# Antibody contacts on a nucleotidyltransferase domain, substitution by substitution

The antibody covers a patch of the target where a short loop leads into a helix, with the edge of a neighbouring strand alongside. The patch is mixed in character: acidic side chains lie close to greasy and aromatic ones, and the loop offers exposed backbone. The target is a polymerase beta nucleotidyltransferase domain-containing protein from an unclassified Nitratiruptor. Nothing here has been tested at the bench: the structures, and every effect on binding, are model predictions.

Target sequence: MFDKSTIVEKLKSYFSTKQEIKFAYLFGSVASDKAFSLSDIDIAVMCSKKCNVMELMAQLSYLLKFDEVEVVDLSQTHNLRLIKEIIQKGIVLKDSPTREEWELQKYHQALDFINHTKVIYGY

Starting antibody, heavy and light variable domains: VH: EVQLVQSGAEVKKPGESLKISCRGSGYSFTNSWIGWVRQMPGKGLEWMGIIFPGYSHARYSPSFQGQVTISADKSINTAYLQWSSLKASDTAMYYCARLDSDPPLIASGLEYWGQGTLVTVSS VL: DIQMTQSPSSLSASVGDRVTITCRASQSILFALNWYQQKPGKTPKLLIYAASNLQSGVPSRFSGSGSGTDFTLTISSLQPEDFATYYCQQALFSGSMSFGQGTKVEIK

Predicted starting complex, target first:
């Protein structure tokens, strides 16, 4: 596994040529400097249309010379706690104007879910 | 090394047009937001608006909507702030600044600033 | 549309003093609040982002706290180089990243 700065540089360069990808993050243990030898490289993407996750995983594994690359399609992910982690602790690899609106929507959704749980169950 | 280099000071008369520039280097110009901040003599900082050059997507503070044009030429990594007809009240220092691209947008600050362009509008 | 109000507008303090500056948003901005320092004739410098995160290279005597509508910048032990004007800025939406009016910290 390349070091974090090399991984980020390669990923930013890769995504800069991908017009179909609206925005992307590096997240998980590599993004937070907690990676160890068995860690995955975790990447989240938002595409203009449905992402080709298998093709992305294959291309990124080749680029990074590392087999354990996981790709999350943000348009298909409903796990708000995972999304909150990506938003709060991720590294932006590719940006676009829609990222701000998407993040704000997700922050409000995550806050509403947590507050609703506290109201119902008395936390 | 991220750098934002602004065009030189301007002395203009009311009614004249003006276009000032901010050239970015050391980062992906098309993958970052760049904004404009006004500071009138002896006054505080005022947010004017921002552009995402990769999509030519500009957003304006309500106070500046329709008063200025924010644009970019990605072929030369340059953002612009433009007036069609200057007023004496446009006399100010104008800064360009780049949002920090690594944290989520909602957590971002203006990490890198241009040196400022002094615009003086007087009869 | 989100108004940011700083308190106080100015203050006088001595080297070694603990200084507290407050910033209030007209509506909740979650934790989307930044703090800047500006010395006369200089460009602004980011100190704190996302309410409480210290920007790289900023001395640890600076700290930020708060969420929602009420935020605080604290300088634990004022140094000679800290005499400046301080600005808060809401950063919830890029089209309207409004600044507070500023707080001038002067030598007593």
């Amino acid at each position: 596994m390349f070091d974090k700065s090399t991984i980020v540089e390669k990923l930013k360069s890769y995504f800069s040529t991908k017009q179909e990808i609206k925005f992307a993050y590096l997240f998980g243990s590599v993004a937070s400097d907690k990676a160890f030898s068995l860690s995955d490289i975790d990447i989240a993407v938002m595409c203009s249309k449905k992402c080709n996750v298998m093709e992305l995983m294959a291309q990124l594994s080749y680029l990074l010379k590392f087999d354990e690359v996981e790709v999350v399609d943000l348009s298909q992910t409903h796990n708000l706690r995972l999304i909150k982690e990506i938003i709060q602790k991720g590294i932006v690899l590719k940006d676009s104007p829609t990222r701000e609106e998407w993040e704000l929507q997700k922050y409000h959704q995550a806050l509403d879910f947590i507050n609703h749980t506290k109201v119902i169950y008395g936390y | 090394e991220v750098q934002l280099v602004q065009s030189g000071a301007e002395v203009k008369k009311p009614g004249e047009s003006l276009k000032i520039s901010c050239r970015g280097s050391g980062y992906s110009f098309t993958n970052s937001w760049i904004g404009w901040v006004r500071q009138m003599p002896g006054k505080g900082l005022e947010w004017m608006g921002i552009i995402f050059p990769g999509y030519s997507h500009a957003r304006y503070s309500p106070s500046f909507q329709g008063q200025v044009t924010i644009s970019a030429d990605k072929s030369i990594n340059t953002a612009y702030l433009q007036w069609s007809s200057l007023k004496a009240s446009d006399t100010a220092m104008y800064y360009c600044a780049r949002l920090d691209s690594d944290p989520p947008l909602i957590a971002s600050g203006l990490e890198y600033w241009g040196q400022g362009t002094l615009v003086t509008v007087s009869s | 549309d989100i108004q940011m109000t700083q308190s106080p507008s100015s203050l006088s303090a001595s080297v070694g003093d603990r200084v507290t500056i407050t910033c209030r948003a007209s509506q909740s901005i979650l934790f989307a609040l930044n703090w800047y320092q500006q010395k006369p004739g200089k460009t602004p410098k980011l100190l704190i982002y996302a309410a409480s995160n210290l920007q790289s290279g900023v001395p640890s005597r600076f700290s930020g706290s708060g969420s929602g509508t009420d935020f605080t910048l604290t300088i634990s032990s004022l140094q000679p180089e800290d005499f400046a004007t301080y600005y808060c800025q809401q950063a919830l939406f890029s089209g309207s990243m409004s600044f507070g009016q500023g707080t001038k910290v002067e030598i007593k």

Residues are numbered sequentially along each chain, not by an antibody numbering scheme.

In the starting model, heavy Phe52, Tyr55 and His57 in CDR-H2 and Trp33 in CDR-H1 cover the target loop Asp95-Ser96-Pro97. Heavy Arg59 forms salt bridges with target Glu100 and Glu101, at the start of the helix. In CDR-H3, heavy Asp102 pairs with target Lys12 and shares a backbone hydrogen bond with strand residue Val92. The light chain sits further along the helix: Phe93 rests on Glu100 and Leu104, Ser94 hydrogen-bonds to Glu100, and Leu30 reaches Tyr107 and Leu111.

Each trial modifies the baseline, the best design so far. A substitution is carried forward only when the new design is predicted to be better.

## Trial 1: leucine in place of heavy Phe52

Heavy Phe52 is in CDR-H2, where its aromatic ring lies against target Asp95, Ser96 and Pro97. Leucine is also hydrophobic, but smaller and not aromatic.

The substitution is predicted to diminish binding, so the baseline keeps Phe52. The model does not place Leu52 reliably, and the contacts therefore give no firm reason for the result.

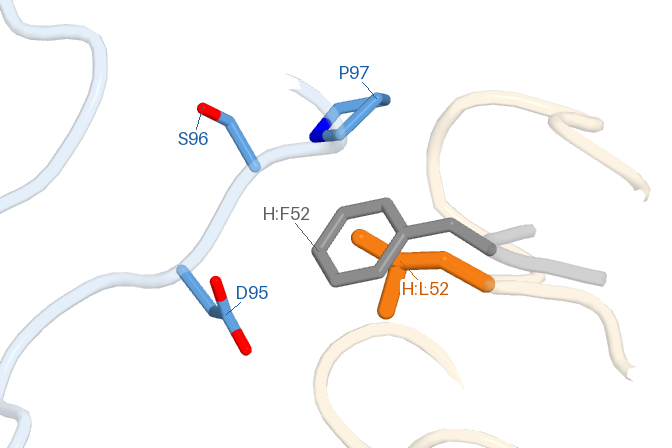
Leucine in place of heavy Phe52, near target Asp95, Ser96 and Pro97, with the old side chain in gray, the new one in orange and the target residues in blue. Here and below, any dashes link polar atoms that lie close in one sampled model; the description keeps to bonds found in a majority of the models.

## Trial 2: arginine in place of heavy Trp33, methionine in place of heavy Ile106

Heavy Trp33, in CDR-H1, covers target Pro97. Heavy Ile106, in CDR-H3, makes only slight contact with target Glu103 and Leu104.

Together the two substitutions are predicted to be beneficial, and both enter the baseline. Arg33 now forms a salt bridge with target Glu100, although it also sits near the like-charged Arg99. Met106 still makes only light contact, now with Ile87, Glu103 and Tyr107. The whole pose shifts as well: heavy Tyr55 gains a hydrogen bond to the backbone of Asp95, while heavy Asn31 loses its contacts with Lys94 and Asp95. The new charge pairing probably helps, but the trial cannot separate Arg33 from Met106 or from the shift.

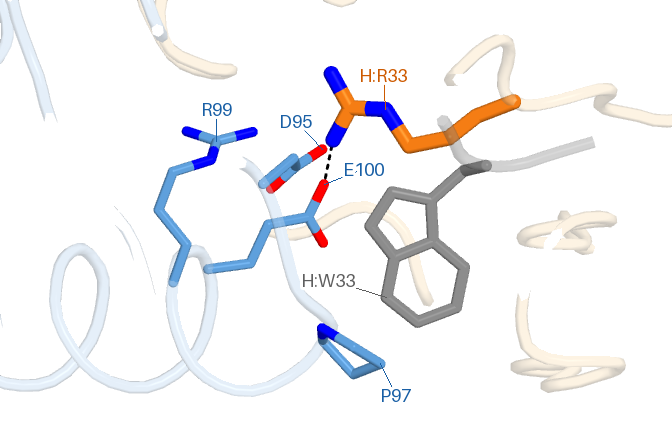
Arginine in place of heavy Trp33, near target Asp95, Pro97, Arg99 and Glu100.

## Trial 3: arginine in place of heavy Ala107

Heavy Ala107, near the end of the CDR-H3 contact region, just brushes target Gln88. Its side chain is too small to do much more.

With arginine there, predicted affinity increases, and the substitution joins the baseline. The longer side chain hydrogen-bonds to the backbone of Gln88, which is a likely source of the gain. Neighbouring contacts change too: heavy Ser101 now reaches Asp95 and heavy Pro104 touches Val92, while heavy Leu105 leaves Glu100 and the light chain gives up two contacts with Tyr107.

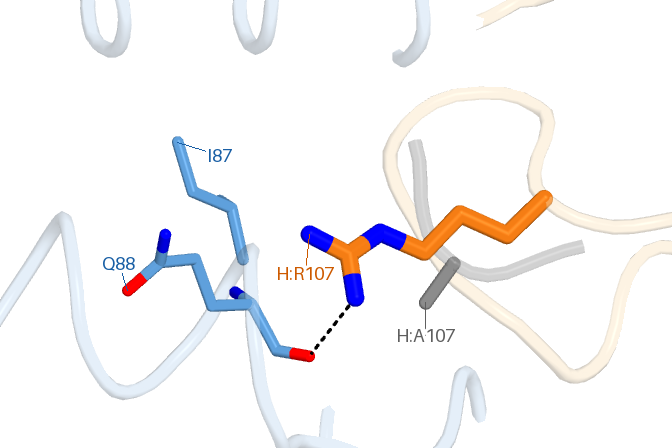
Arginine in place of heavy Ala107, near target Ile87 and Gln88.

## Trial 4: leucine in place of light Phe93

Light Phe93, in CDR-L3, lies against target Glu100, Glu101 and Leu104 on the helix. Leucine keeps the hydrophobic character but gives up the ring.

The modelled interaction gets stronger, and Leu93 becomes part of the baseline. It touches the same three target residues as Phe93 did, so the list of contacts does not explain the improvement. A smaller side chain may simply fit better here.

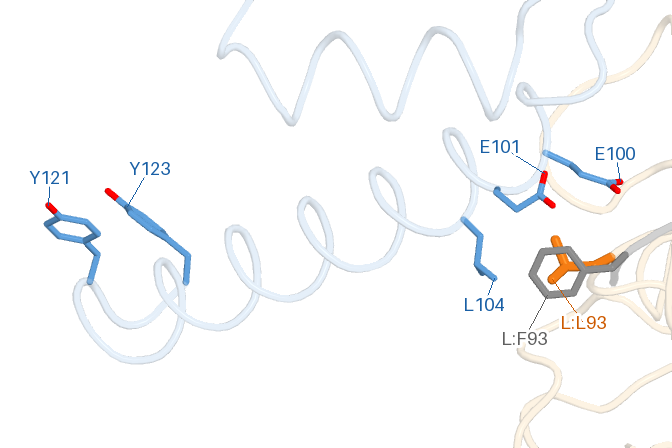
Leucine in place of light Phe93, near target Glu100, Glu101, Leu104, Tyr121 and Tyr123.

## Trial 5: phenylalanine in place of heavy Tyr55, isoleucine in place of heavy Leu105, alanine in place of light Ser94

Heavy Tyr55 hydrogen-bonds to the backbone of target Asp95 and lies over Ser96 and Pro97. Heavy Leu105 touches Ile87, Glu103 and Tyr107, and its backbone hydrogen-bonds to Glu103. Light Ser94 hydrogen-bonds to Glu100 through both its backbone and its side chain.

This combination is predicted to be deleterious, and the baseline stays unchanged. Phe55 still covers the loop but has no hydroxyl to bond with. Ala94 keeps only the backbone hydrogen bond. Ile105 also keeps its backbone bond, but its side chain moves over to Glu100. Two lost side-chain hydrogen bonds are a plausible cause, though the share of each substitution remains unknown.

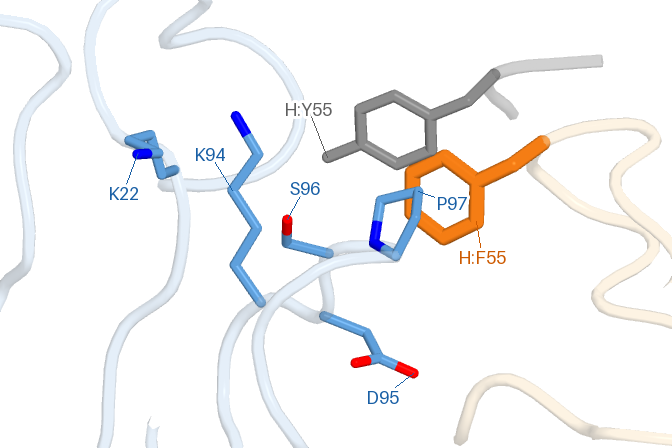
Phenylalanine in place of heavy Tyr55, near target Lys22, Lys94, Asp95, Ser96 and Pro97.

## Trial 6: isoleucine in place of heavy Leu105, histidine in place of light Ser94

Heavy Leu105 again starts from its contacts with target Ile87, Glu103 and Tyr107, and light Ser94 from its paired hydrogen bonds to Glu100. This time position 94 receives a larger, ring-bearing side chain that can still hydrogen-bond.

Predicted affinity decreases by a large margin, and neither substitution is kept. His94 retains both hydrogen bonds and even adds contact with Glu100, while Ile105 lies against Glu100 and Glu103 and no longer touches Ile87 or Tyr107. The loss of those two hydrophobic neighbours may contribute, but the contacts do not account for so large a drop, nor show which substitution is responsible.

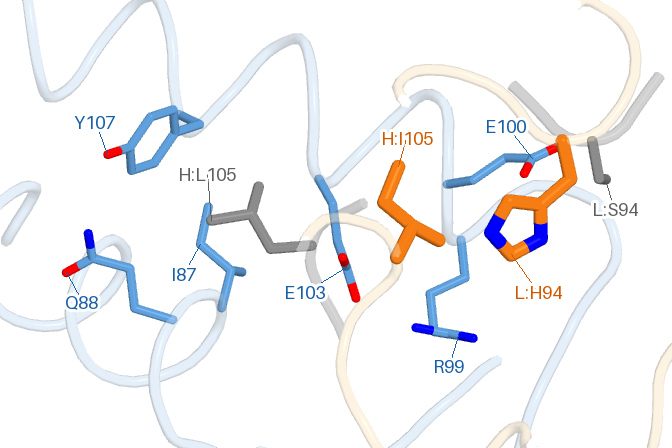
Isoleucine in place of heavy Leu105 and histidine in place of light Ser94, near target Ile87, Gln88, Arg99, Glu100, Glu103 and Tyr107.

## Trial 7: tyrosine in place of heavy Pro104

Heavy Pro104, in CDR-H3, nestles among target Tyr25, Ile87, Gly90 and Val92. Tyrosine is far bulkier and carries a polar hydroxyl.

The substitution is predicted to diminish binding, and Pro104 stays in the baseline. Tyr104 leaves that pocket of neighbours and lies against Glu100 instead, with its backbone hydrogen-bonding to Glu103. Nearby, heavy Asp102 loses both its salt bridge with Lys12 and its backbone pairing with Val92. The larger side chain probably cannot sit where proline did without disturbing the loop.

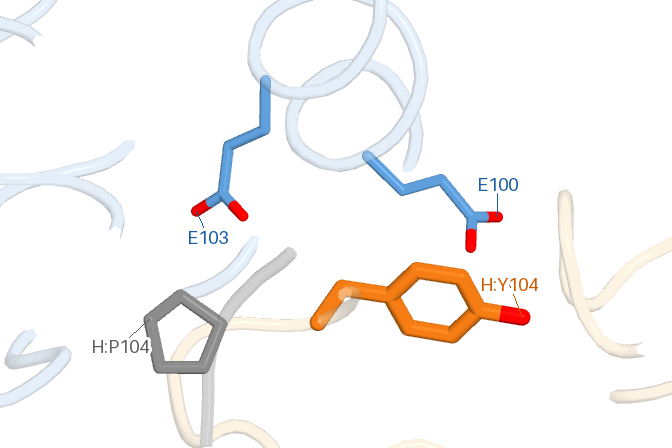
Tyrosine in place of heavy Pro104, with the old antibody laid onto the new pose, near target Glu100 and Glu103.

## Trial 8: serine in place of heavy Arg59

Heavy Arg59, in CDR-H2, forms salt bridges with target Glu100 and Glu101 and hydrogen-bonds to the backbone of Pro97. Serine is short and uncharged.

The change is predicted to be neutral, so the baseline keeps Arg59. Ser59 has no lasting contact with the target, yet little is lost. The salt bridges may be worth little here, perhaps because they are exposed to water.

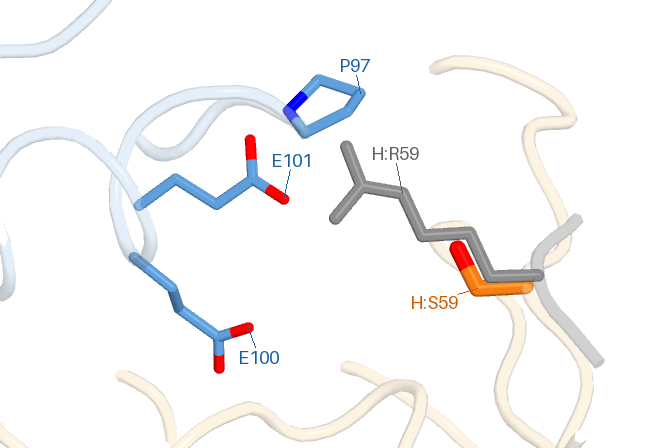
Serine in place of heavy Arg59, near target Pro97, Glu100 and Glu101.

## Trial 9: leucine in place of heavy Phe52, in the current baseline

This is the substitution from trial 1, now made alongside Arg33, Met106, Arg107 and light Leu93. Heavy Phe52 currently touches target Ser96 and Pro97.

Here it is predicted to boost binding, and Leu52 enters the baseline. The leucine is now placed clearly, against Asp95, Ser96 and Pro97, and heavy Arg33 gains a hydrogen bond to the backbone of Ser96. In exchange, Arg59 loses its bond to the Pro97 backbone. The opposite result in trial 1 suggests that the value of leucine depends on its surroundings, with the smaller side chain perhaps suiting Arg33 better than it suited Trp33.

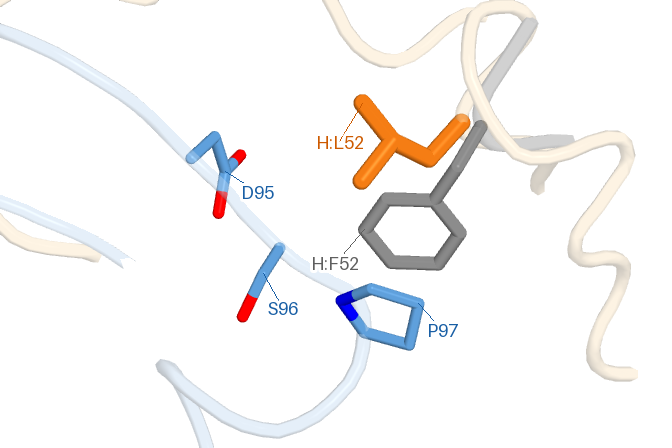
Leucine in place of heavy Phe52 in the later baseline, near target Asp95, Ser96 and Pro97.

## Trial 10: glutamine in place of heavy Arg33, isoleucine in place of heavy Leu52, asparagine in place of light Ser94

Heavy Arg33 forms salt bridges with target Asp95 and Glu100 and hydrogen-bonds to the Ser96 backbone. Heavy Leu52 covers Asp95, Ser96 and Pro97, and light Ser94 holds Glu100 with its two hydrogen bonds.

The modelled interaction gets much weaker, and all three substitutions are dropped. None of the new side chains is placed reliably, so their contacts cannot be read. Glutamine does lack the charge needed for a salt bridge, which is one likely cost among three changes that cannot be told apart.

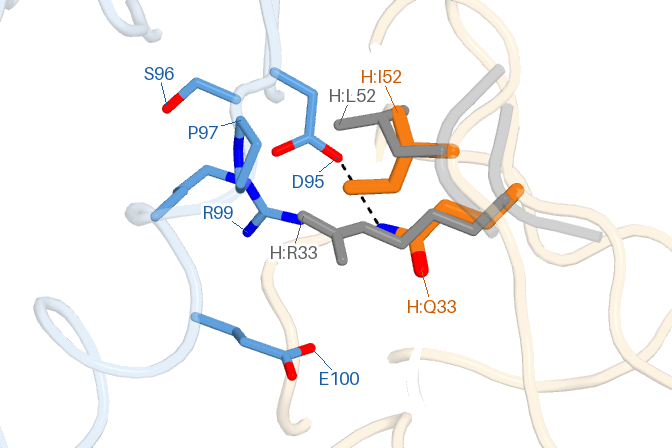
Glutamine in place of heavy Arg33 and isoleucine in place of heavy Leu52, near target Asp95, Ser96, Pro97, Arg99 and Glu100.

## Trial 11: aspartate in place of heavy Leu52

Heavy Leu52 lies against target Asp95, Ser96 and Pro97. Aspartate replaces its hydrophobic side chain with a negative charge.

Predicted affinity decreases, and Leu52 remains. Asp52 sits close to Asp95, and repulsion between the two negative charges is the likely reason. Heavy Arg33 also loses its hydrogen bond to the Ser96 backbone.

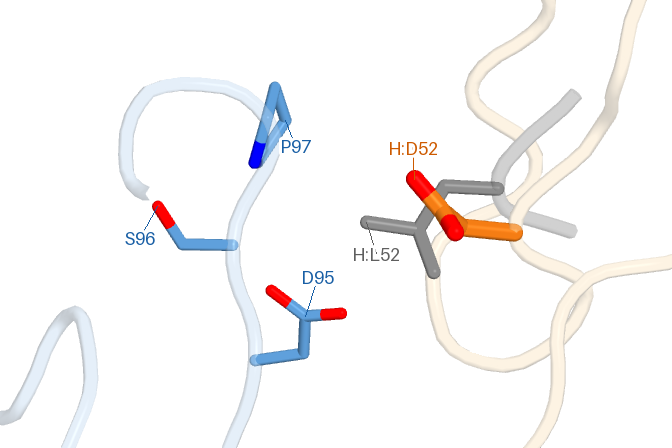
Aspartate in place of heavy Leu52, near target Asp95, Ser96 and Pro97.

## Trial 12: serine in place of heavy Arg59, in the current baseline

The substitution from trial 8 returns with Leu52 in place. Heavy Arg59 now has a single salt bridge, to target Glu101.

Once more the effect is predicted to be neutral, and the baseline is unchanged. Ser59 again makes no lasting contact, which fits the idea that this salt bridge adds little.

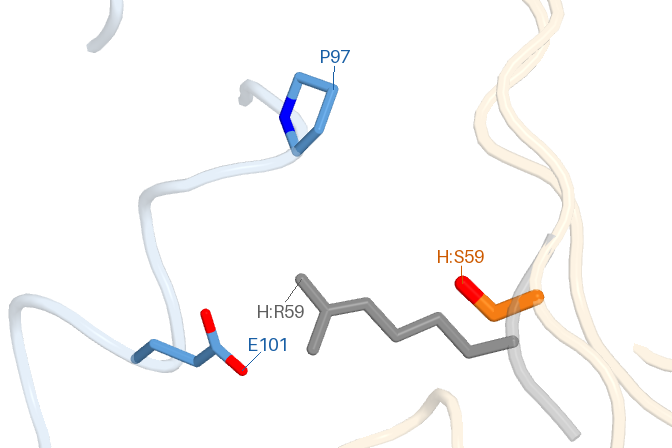
Serine in place of heavy Arg59 in the later baseline, near target Pro97 and Glu101.

## Trial 13: histidine in place of light Leu92

Light Leu92, in CDR-L3, makes only marginal contact with target Leu104. Histidine is more polar and has a ring.

The substitution is predicted to be strongly deleterious, and Leu92 stays. His92 grazes Leu104 and Tyr107, while light Leu30 loses His108 and light Leu93 loses Glu101. A polar ring may suit this spot poorly, but such small changes in contact do not explain the size of the loss.

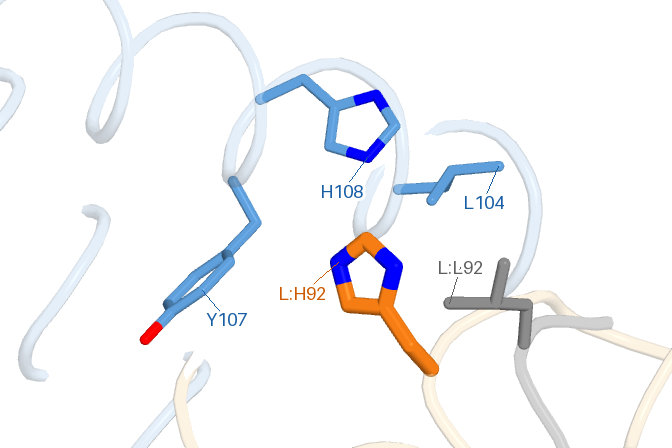
Histidine in place of light Leu92, near target Leu104, Tyr107 and His108.

## Trial 14: glutamine in place of heavy Asp100, phenylalanine in place of heavy Leu105, aspartate in place of light Ser52

Heavy Leu105 lies against target Glu100, and its backbone hydrogen-bonds to Glu103. Heavy Asp100 and light Ser52, in CDR-L2, have no lasting contact with the target.

As a set, the three are predicted to be beneficial, and all enter the baseline. Phe105 keeps both of its predecessor's contacts, while Gln100 and Asp52 still touch nothing steadily. Phenylalanine's larger surface may help, but the contacts do not settle which substitution matters.

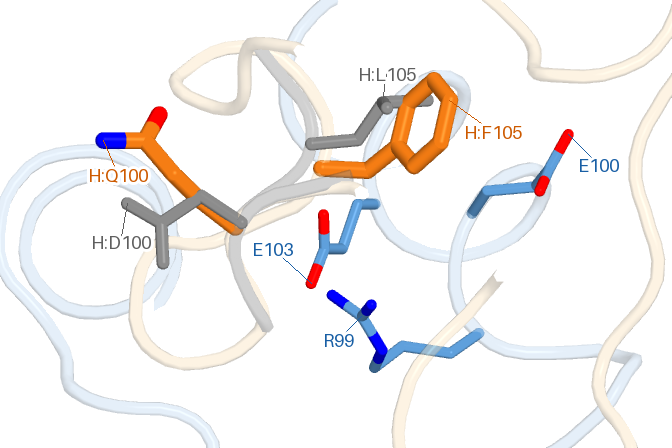
Phenylalanine in place of heavy Leu105 and glutamine in place of heavy Asp100, near target Arg99, Glu100 and Glu103.

## The final design

The last baseline is the best design overall, and its predicted binding is far better than that of the starting antibody. It carries heavy Arg33, Leu52, Gln100, Phe105, Met106 and Arg107, with light Asp52 and Leu93.

Final antibody, heavy and light variable domains: VH: EVQLVQSGAEVKKPGESLKISCRGSGYSFTNSRIGWVRQMPGKGLEWMGIILPGYSHARYSPSFQGQVTISADKSINTAYLQWSSLKASDTAMYYCARLQSDPPFMRSGLEYWGQGTLVTVSS VL: DIQMTQSPSSLSASVGDRVTITCRASQSILFALNWYQQKPGKTPKLLIYAADNLQSGVPSRFSGSGSGTDFTLTISSLQPEDFATYYCQQALLSGSMSFGQGTKVEIK

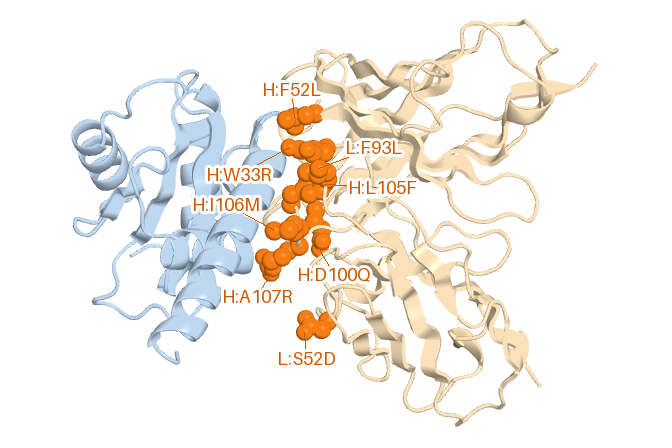
The whole final complex, with the target in pale blue, the antibody in pale orange and the side chains that differ from the start shown as orange spheres.

## What this target wants from a binder

The predictions favor a compact hydrophobic side chain at heavy 52, over the loop Asp95-Ser96-Pro97, once heavy 33 is arginine; with tryptophan there, phenylalanine is preferred. A negative charge at 52 is best avoided, because Asp95 is close. Arginine at heavy 33 suits the acidic Asp95 and Glu100, though it was only ever changed together with other residues. Heavy Tyr55 is worth keeping for its hydrogen bond to the loop, with the same reservation.

In CDR-H3, arginine at heavy 107 is favored on its own evidence, reaching the backbone of Gln88. Proline at heavy 104 fits beside Ile87 and Gly90, where bulky tyrosine does not. Heavy 105 appears to accept leucine or phenylalanine, while isoleucine occurs only in combinations that lose.

On the light chain, leucine is favored at both 92 and 93, near the helix. Serine at 94 bonds to Glu100 in two ways, and every combination that replaces it is predicted to be worse. Finally, a salt bridge is no guarantee of gain: heavy Arg59 pairs with the helix's glutamates, yet serine does about as well in both trials.